# Designing a minibinder against a BadF/BadG/BcrA/BcrD-type ATPase domain

The target was an ATPase BadF/BadG/BcrA/BcrD type domain-containing protein.

Target sequence: MYFAGVDIGSLATKSCIIDASNKLVTYAIKKTKADMAEVGKEALKECLRSAGLTFSDISYTVATGYGGNVALQAFADEKITEITCHSRGARFFFPKCRTIIDVGGQDSKVIKLNDAGRILKFAMNDKCAAGTGRFLEVMAGVLGVKF

Starting binder sequence: NEKLKEKIRKQLRSILVNAVENSPEGPYVYMSVEDENGETHSGAFAKESKDEKSKKLLEKIIDLKVKRYMRQLENV

Computed backbone of the complex, before any changes:
């Protein structure tokens, strides 16, 4: 059994395939295009080709990112928030990780996790209409450091 | 404008350095940044992460974040 993830971000579209043993099989990164559904499919097809798989071999596809709703309507089975996806992804490679600071194309995220990997606190810049100074204060608060 | 940029850089550096220095041993803090070409630069940090590669990555994250913040201010 194989499982796919597609992150359609503002700048880059990323896809990956994992197997039933939670091992990374392959991944692809492409520049995001105006037709987000098409670039998401292209990234997934590149993964399938690299792994010698067909779309019917994929049991479940999760989408996220700026274009997550587009992917959900076009080919994904579920949309999961970027916060949840980043938390799971960071812990996949770094099981001790408790803090994630991600500076993406359209937004910035800061996430604090407990020992079990559950989200304790988070903030996203796209939720803050205020300028950069306010986000720095919010970031410091989530991280538990002085501004 | 340059005064504001340097103030933001100093504040951001302080926040990120303190987050790493207050963490337990081992890779505790994951940081990533996406550049203008969509390429991701990332690493896991702990307070024992004192090597030049880790320092350069942190400064790259700061530089890219400051540039984005300044661009956001210009568009408002």
């Amino acid at each position: 059994m194989y499982f796919a993830g597609v992150d359609i971000g503002s700048l880059a579209t990323k896809s990956c395939i994992i197997d039933a043993s939670n091992k990374l099989v392959t991944y692809a990164i492409k520049k995001t295009k105006a037709d987000m559904a098409e670039v998401g499919k292209e990234a997934l097809k590149e993964c399938l080709r690299s792994a010698g798989l067909t779309f019917s071999d994929i049991s479940y596809t999760v989408a996220t990112g700026y274009g997550g709703n587009v992917a959900l309507q076009a080919f994904a089975d579920e949309k999961i928030t970027e916060i949840t996806c980043h938390s799971r992804g960071a812990r996949f490679f770094f099981p001790k990780c408790r803090t994630i600071i991600d500076v993406g194309g359209q937004d910035s995220k800061v996430i604090k996790l407990n020992d079990a990997g559950r989200i304790l606190k988070f903030a996203m810049n796209d939720k803050c209409a205020a300028g950069t100074g306010r986000f720095l204060e919010v970031m410091a608060g989530v991280l538990g450091v002085k501004f | 404008n340059e005064k504001l940029k340097e103030k933001i850089r100093k504040q951001l550096r302080s926040i990120l350095v303190n987050a790493v220095e207050n963490s337990p041993e081992g890779p505790y803090v994951y940081m990533s940044v996406e550049d203008e070409n969509g390429e991701t630069h990332s690493g896991a940090f702990a307070k024992e992460s004192k090597d030049e590669k880790s320092k350069k990555l942190l400064e790259k994250i700061i530089d890219l974040k400051v540039k984005r913040y300044m661009r956001q201010l210009e568009n408002v």

All structures and binding outcomes here were computed, and none was checked by experiment.

## 1. V33S

V33, on the binder's first strand, packed against the target's V103. The V33S mutant was predicted to lose affinity and was set aside. Serine still touched V103 and added a hydrogen bond to its backbone, but that probably did not repay the loss of valine's nonpolar surface.

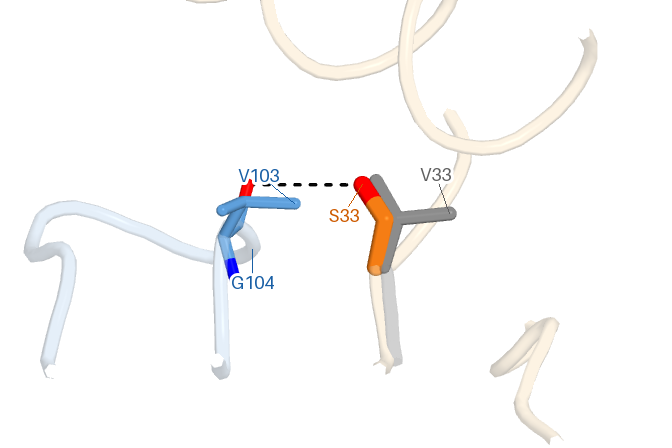
V33S beside target V103 and G104, with the old side chain gray, the new one orange and target residues blue. The close-ups each come from a single predicted structure, whose polar contacts are dashed; the text counts only contacts that most of the models share.

## 2. L16M

L16, in the binder's first helix, rested on target I101. After L16M, the binder was expected to show weaker affinity than the current lead, still the starting design. Methionine only grazed I101, and binder K65 lost its hydrogen bond to target S108. Branched leucine may fill this spot better than a slender, flexible chain.

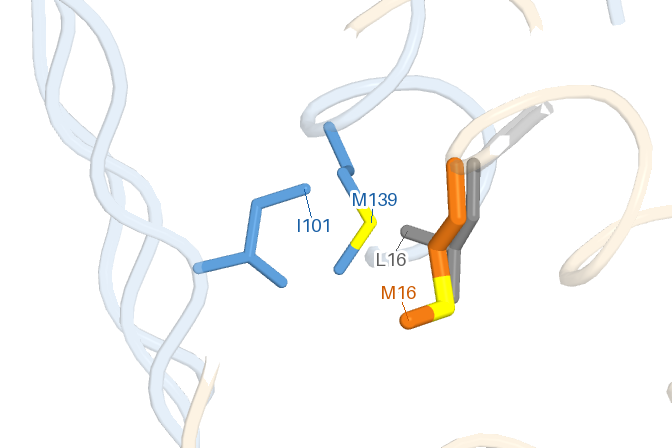
L16M with target I101 and M139.

## 3. V33I

This replacement lengthened the binder's V33, which lay against target V103. The mutant looked, in the prediction, like neither a better nor a worse binder than the current lead, so valine stayed. Isoleucine made the same contact, presumably because it shares valine's nonpolar, beta-branched character.

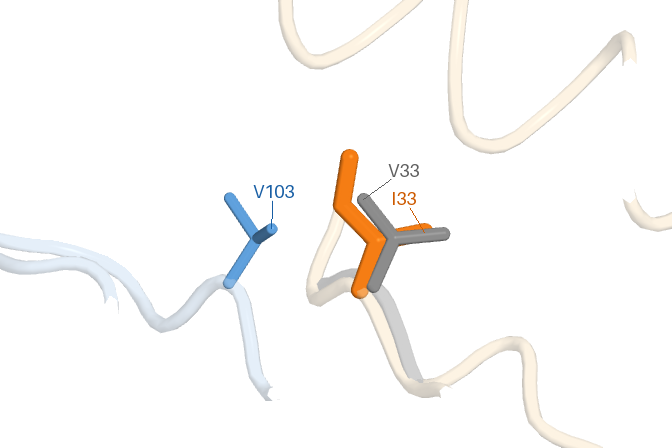
V33I with target V103.

## 4. S32D

S32, in the binder's first strand, formed backbone hydrogen bonds with target I101 and V103 and also bonded to D102. The S32D mutant suffered a large predicted loss of affinity. It could not be placed reliably on the target, so the cause is an inference: aspartate would set a negative charge beside D102, in the middle of the strand pairing.

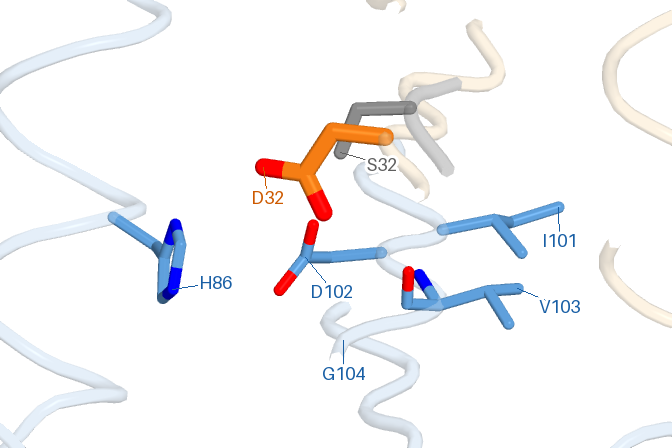
S32D laid onto the earlier design's pose, with target H86 and I101 through G104.

## 5. S32K

Lysine was next tried at binder S32, the hydrogen-bonding partner of target D102. After S32K, the binder showed lower computed affinity than the current lead. The backbone pairing survived, but lysine merely lay against D102 and brought its positive charge close to target K14. With both charges present nearby, a small neutral residue seems the best fit.

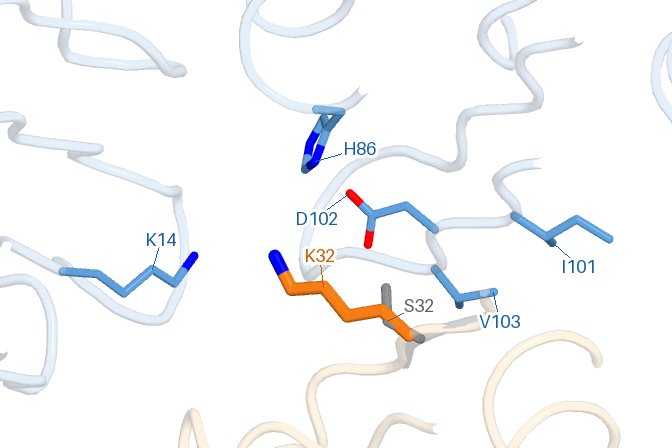
S32K with target K14, H86 and I101 through V103.

## 6. I15F

I15, in the binder's first helix, nestled among target L136, A140 and F147. The I15F mutant looked like a worse binder than the current lead in the prediction. No dependable binding arrangement emerged, so the contacts offered no explanation, though the rigid ring may have been too bulky for this site.

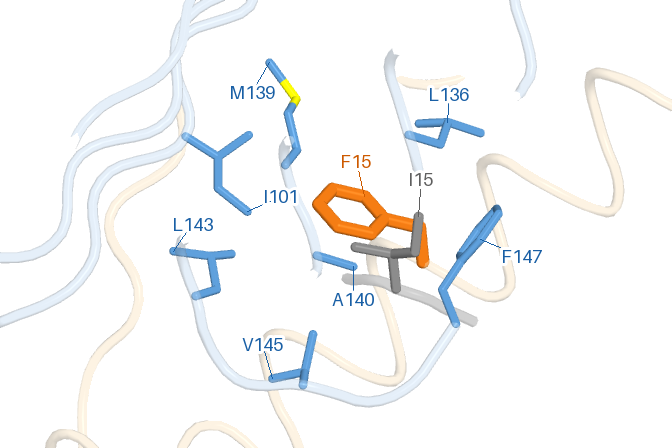
I15F with target I101, L136, M139, A140, L143, V145 and F147.

## 7. P27E

P27, in the loop before the binder's first strand, only brushed target F94, K96 and C97. The P27E mutant was predicted to gain affinity and became the current lead.

Glutamate packed against target R98, although it also approached the like-charged D115. Binder Y28 gained a backbone hydrogen bond to target K96, and binder L12 reached target M139, while a few contacts elsewhere lapsed. Removing proline's constraint may have let the strand pairing extend, and the positive R98 may also have helped.

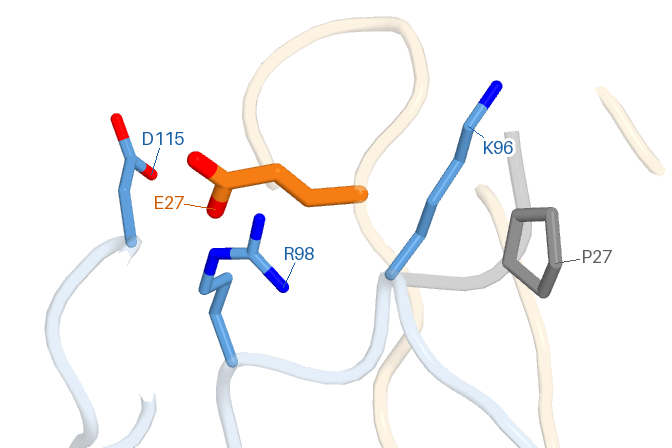
P27E with target K96, R98 and D115, the old binder laid onto the new pose.

## 8. L12R

L12, in the binder's first helix, packed on target L136 and M139. After L12R, the modelled affinity fell far below that of the current lead. Arginine still touched both residues, but binder Q11 and I15 lost contact with target F147 and A140, respectively. Forcing a long, charged side chain into this oily patch was probably costly and may have shifted the helix.

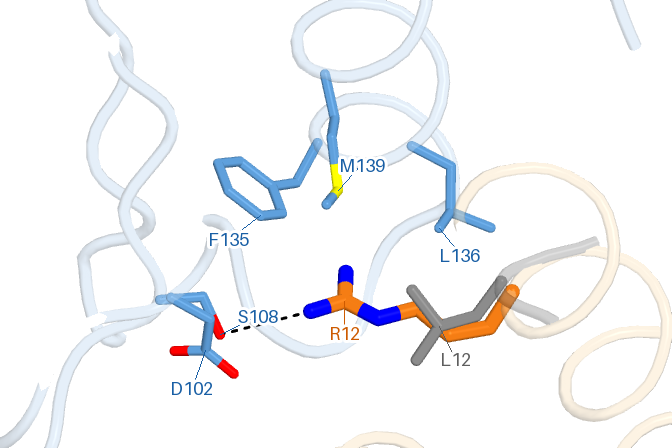
L12R with target D102, S108, F135, L136 and M139.

## 9. Y69F

Y69, in the binder's second helix, leaned on target L136. The Y69F mutant looked like an equal of the current lead in predicted binding and was not kept. Phenylalanine retained L136 and touched target T132, with small gains and losses elsewhere. The ring apparently did the work without the hydroxyl.

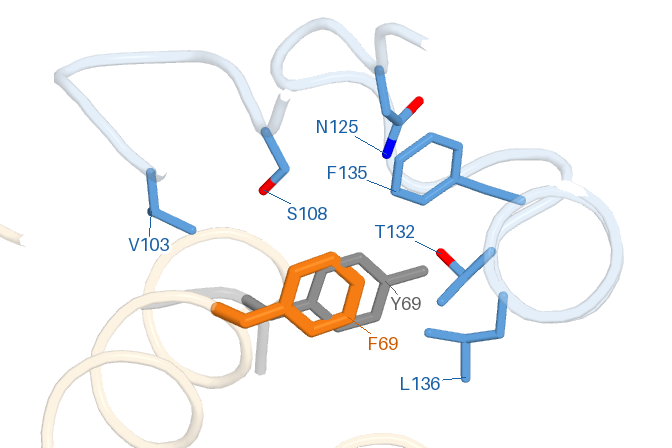
Y69F with target V103, S108, N125, T132, F135 and L136.

## 10. Y30F

Y30, in the binder's first strand, packed on target A90, F94 and I100, while its backbone paired with T99 and I101. The Y30F mutant kept its predicted affinity, and tyrosine remained. Phenylalanine lost A90 but preserved the rest, suggesting that this hydroxyl also mattered little.

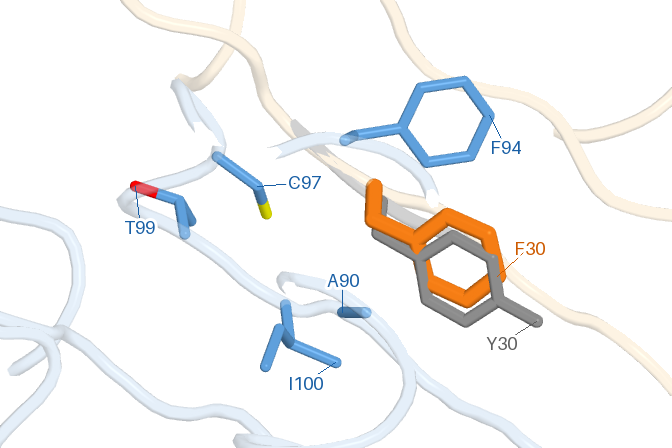
Y30F with target A90, F94, C97, T99 and I100.

## 11. L12P

Proline replaced binder L12, the helical residue contacting target L136 and M139. After L12P, the binder was expected to show a large loss of affinity relative to the current lead. No trustworthy complex was obtained. Proline lacks the backbone NH that a helix needs, so it likely distorted the helix as well as removing leucine's packing.

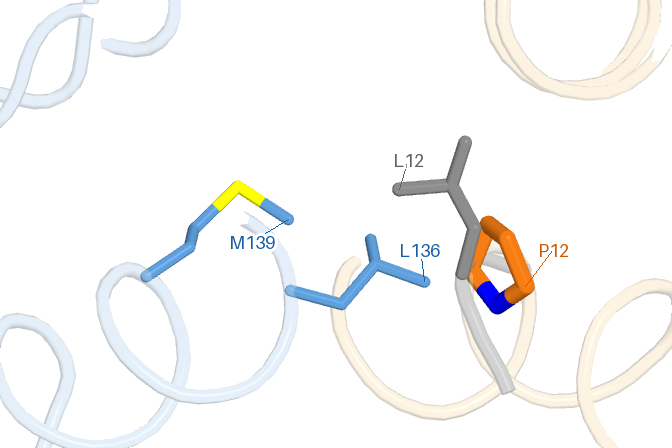
L12P with target L136 and M139.

## 12. K65I

In the current lead, K65 of the binder's second helix packed on target I101 and V103 and hydrogen-bonded to their backbone. The K65I mutant looked like a better binder in the prediction and took the lead, carrying P27E with it.

Isoleucine gave up those bonds and packed only on V103. Binder E34 gained contact with target L11 and G104, and binder Q72 bonded to the G104 backbone, although binder V29 and Y30 lost some packing. A compact nonpolar residue probably spared the cost of burying lysine's charge and let its neighbors settle closer.

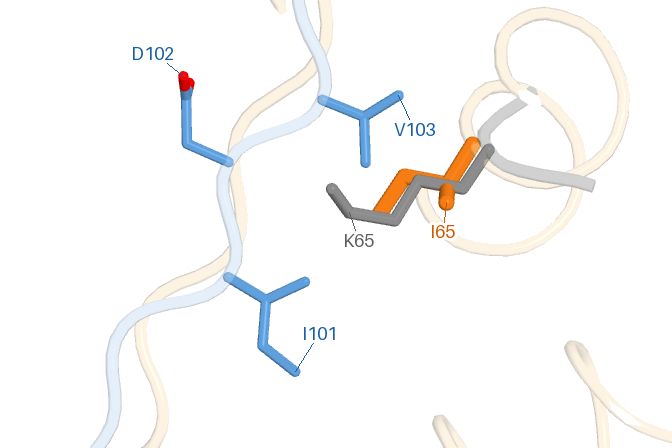
K65I with target I101, D102 and V103.

## 13. N1D

N1, at the binder's amino terminus, had no lasting contact with the target. The N1D mutant was predicted to keep its affinity and was not adopted. Aspartate made no lasting contact either, which likely explains why the added charge had little effect.

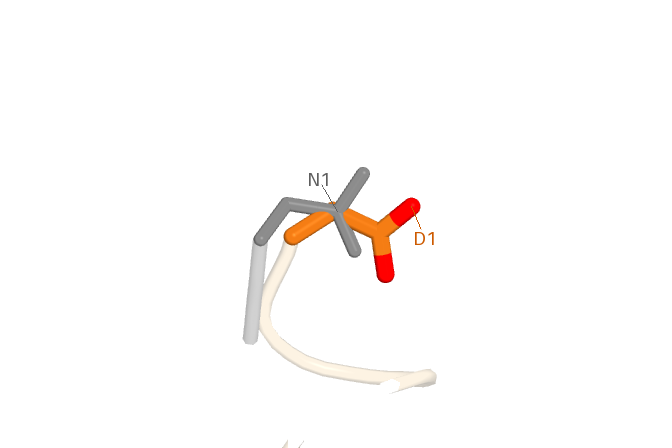
N1D, with no target residue near enough to be drawn.

## 14. Y30L

Binder Y30 now packed on target A90 and F94, with its backbone still paired to T99 and I101. After Y30L, the computed affinity was level with that of the current lead, which stayed unchanged. Leucine preserved these contacts, although binder E34 lost its packing on target L11 and its salt bridge to K14. Position 30 seemed to accept a sizeable hydrophobic residue, aromatic or not.

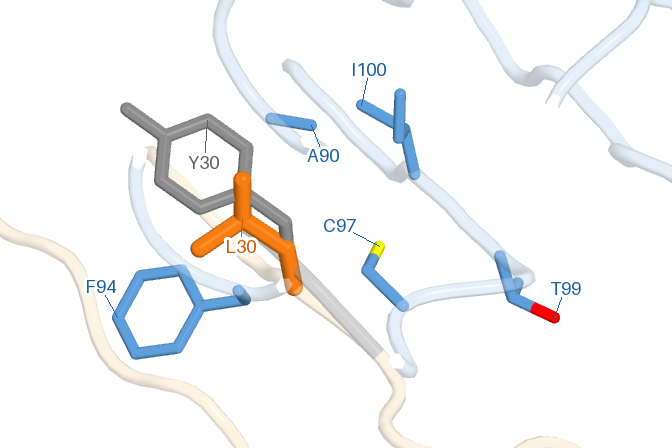
Y30L with target A90, F94, C97, T99 and I100.

## 15. N18K

N18, in the binder's first helix, touched target V145. The N18K mutant looked no stronger or weaker than the current lead in the prediction, so asparagine stayed. Lysine kept that contact and bonded to the backbone of target K146. Such a bond at the rim probably gains little because water competes for it.

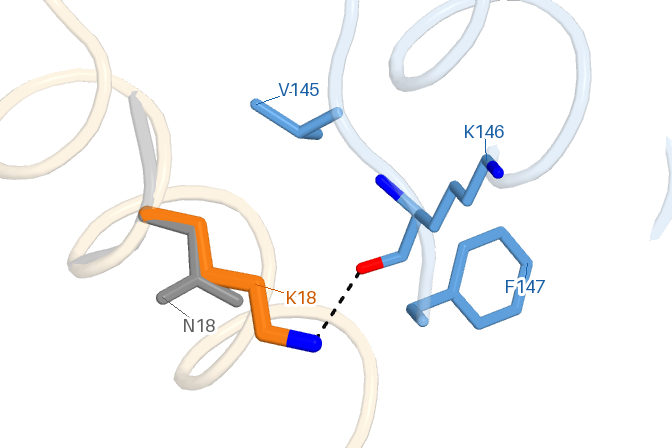
N18K with target V145, K146 and F147.

## 16. V33M

In the current lead, binder V33 made only glancing contact with target V103. The V33M mutant was predicted to lose affinity and was dropped. Methionine packed on V103 and some contacts appeared elsewhere, but binder I8 and L12 lost target L136, and L12 also lost M139. The longer chain may have displaced the first helix. Taken with serine and isoleucine, this suggested a preference for beta-branched hydrophobic residues here.

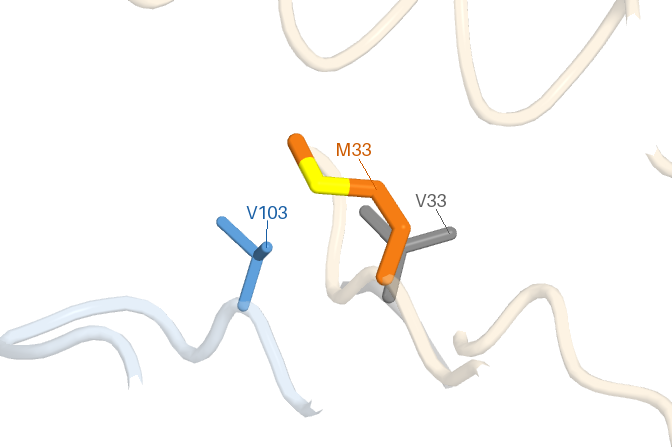
V33M with target V103.

## 17. Q11L

Q11, in the binder's first helix, rested on target F147. After Q11L, the binder was expected to match the current lead in affinity, and glutamine was retained. Leucine added contact with target L136, while binder V76 lost target A130. Extra nonpolar surface at this edge apparently brought no net benefit.

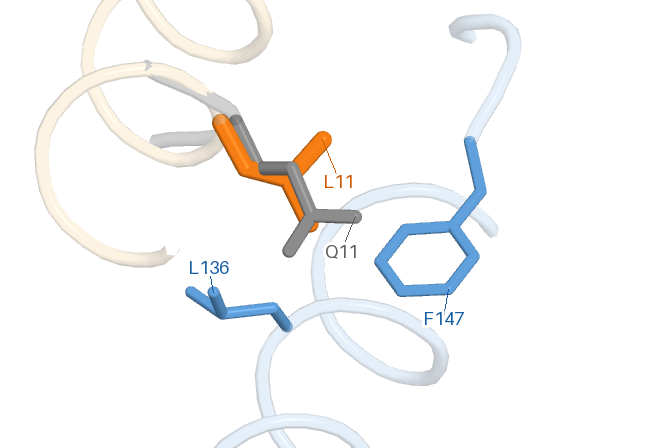
Q11L with target L136 and F147.

## What this target wants from a binder

The best design overall carried P27E/K65I, and its predicted binding was far better than that of the starting design.

Final binder sequence: NEKLKEKIRKQLRSILVNAVENSPEGEYVYMSVEDENGETHSGAFAKESKDEKSKKLLEKIIDLIVKRYMRQLENV

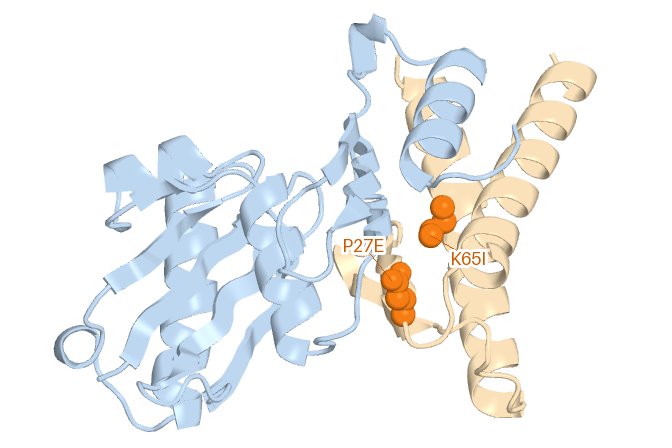
The final complex, with the target pale blue, the binder pale orange and the side chains changed from the start shown as orange spheres.

The predictions favored a binder strand, Y28 to E34, paired through its backbone with the target between K96 and V103. Along it, they favored a large hydrophobic residue at 30 against target F94, a small neutral serine at 32 beside target D102, and valine or isoleucine at 33. Just before the strand, glutamate was preferred to proline at 27. Binder E34 formed a salt bridge with target K14, but was never replaced.

On the first helix, the predictions favored branched aliphatic residues: L12 and I15 against the target patch around L136 and M139, and L16 against target I101. On the second, they favored isoleucine over lysine at 65, facing target V103, and accepted tyrosine or phenylalanine at 69. Binder positions 1, 11 and 18 tolerated the replacements tried.

The predictions argued most strongly against aspartate at binder position 32 and arginine or proline at 12. They also disfavored lysine at 32, phenylalanine at 15, methionine at 16 or 33, and serine at 33. Throughout, a side chain's fit and the preservation of neighboring contacts were better guides to predicted affinity than an extra hydrogen bond at the replaced position.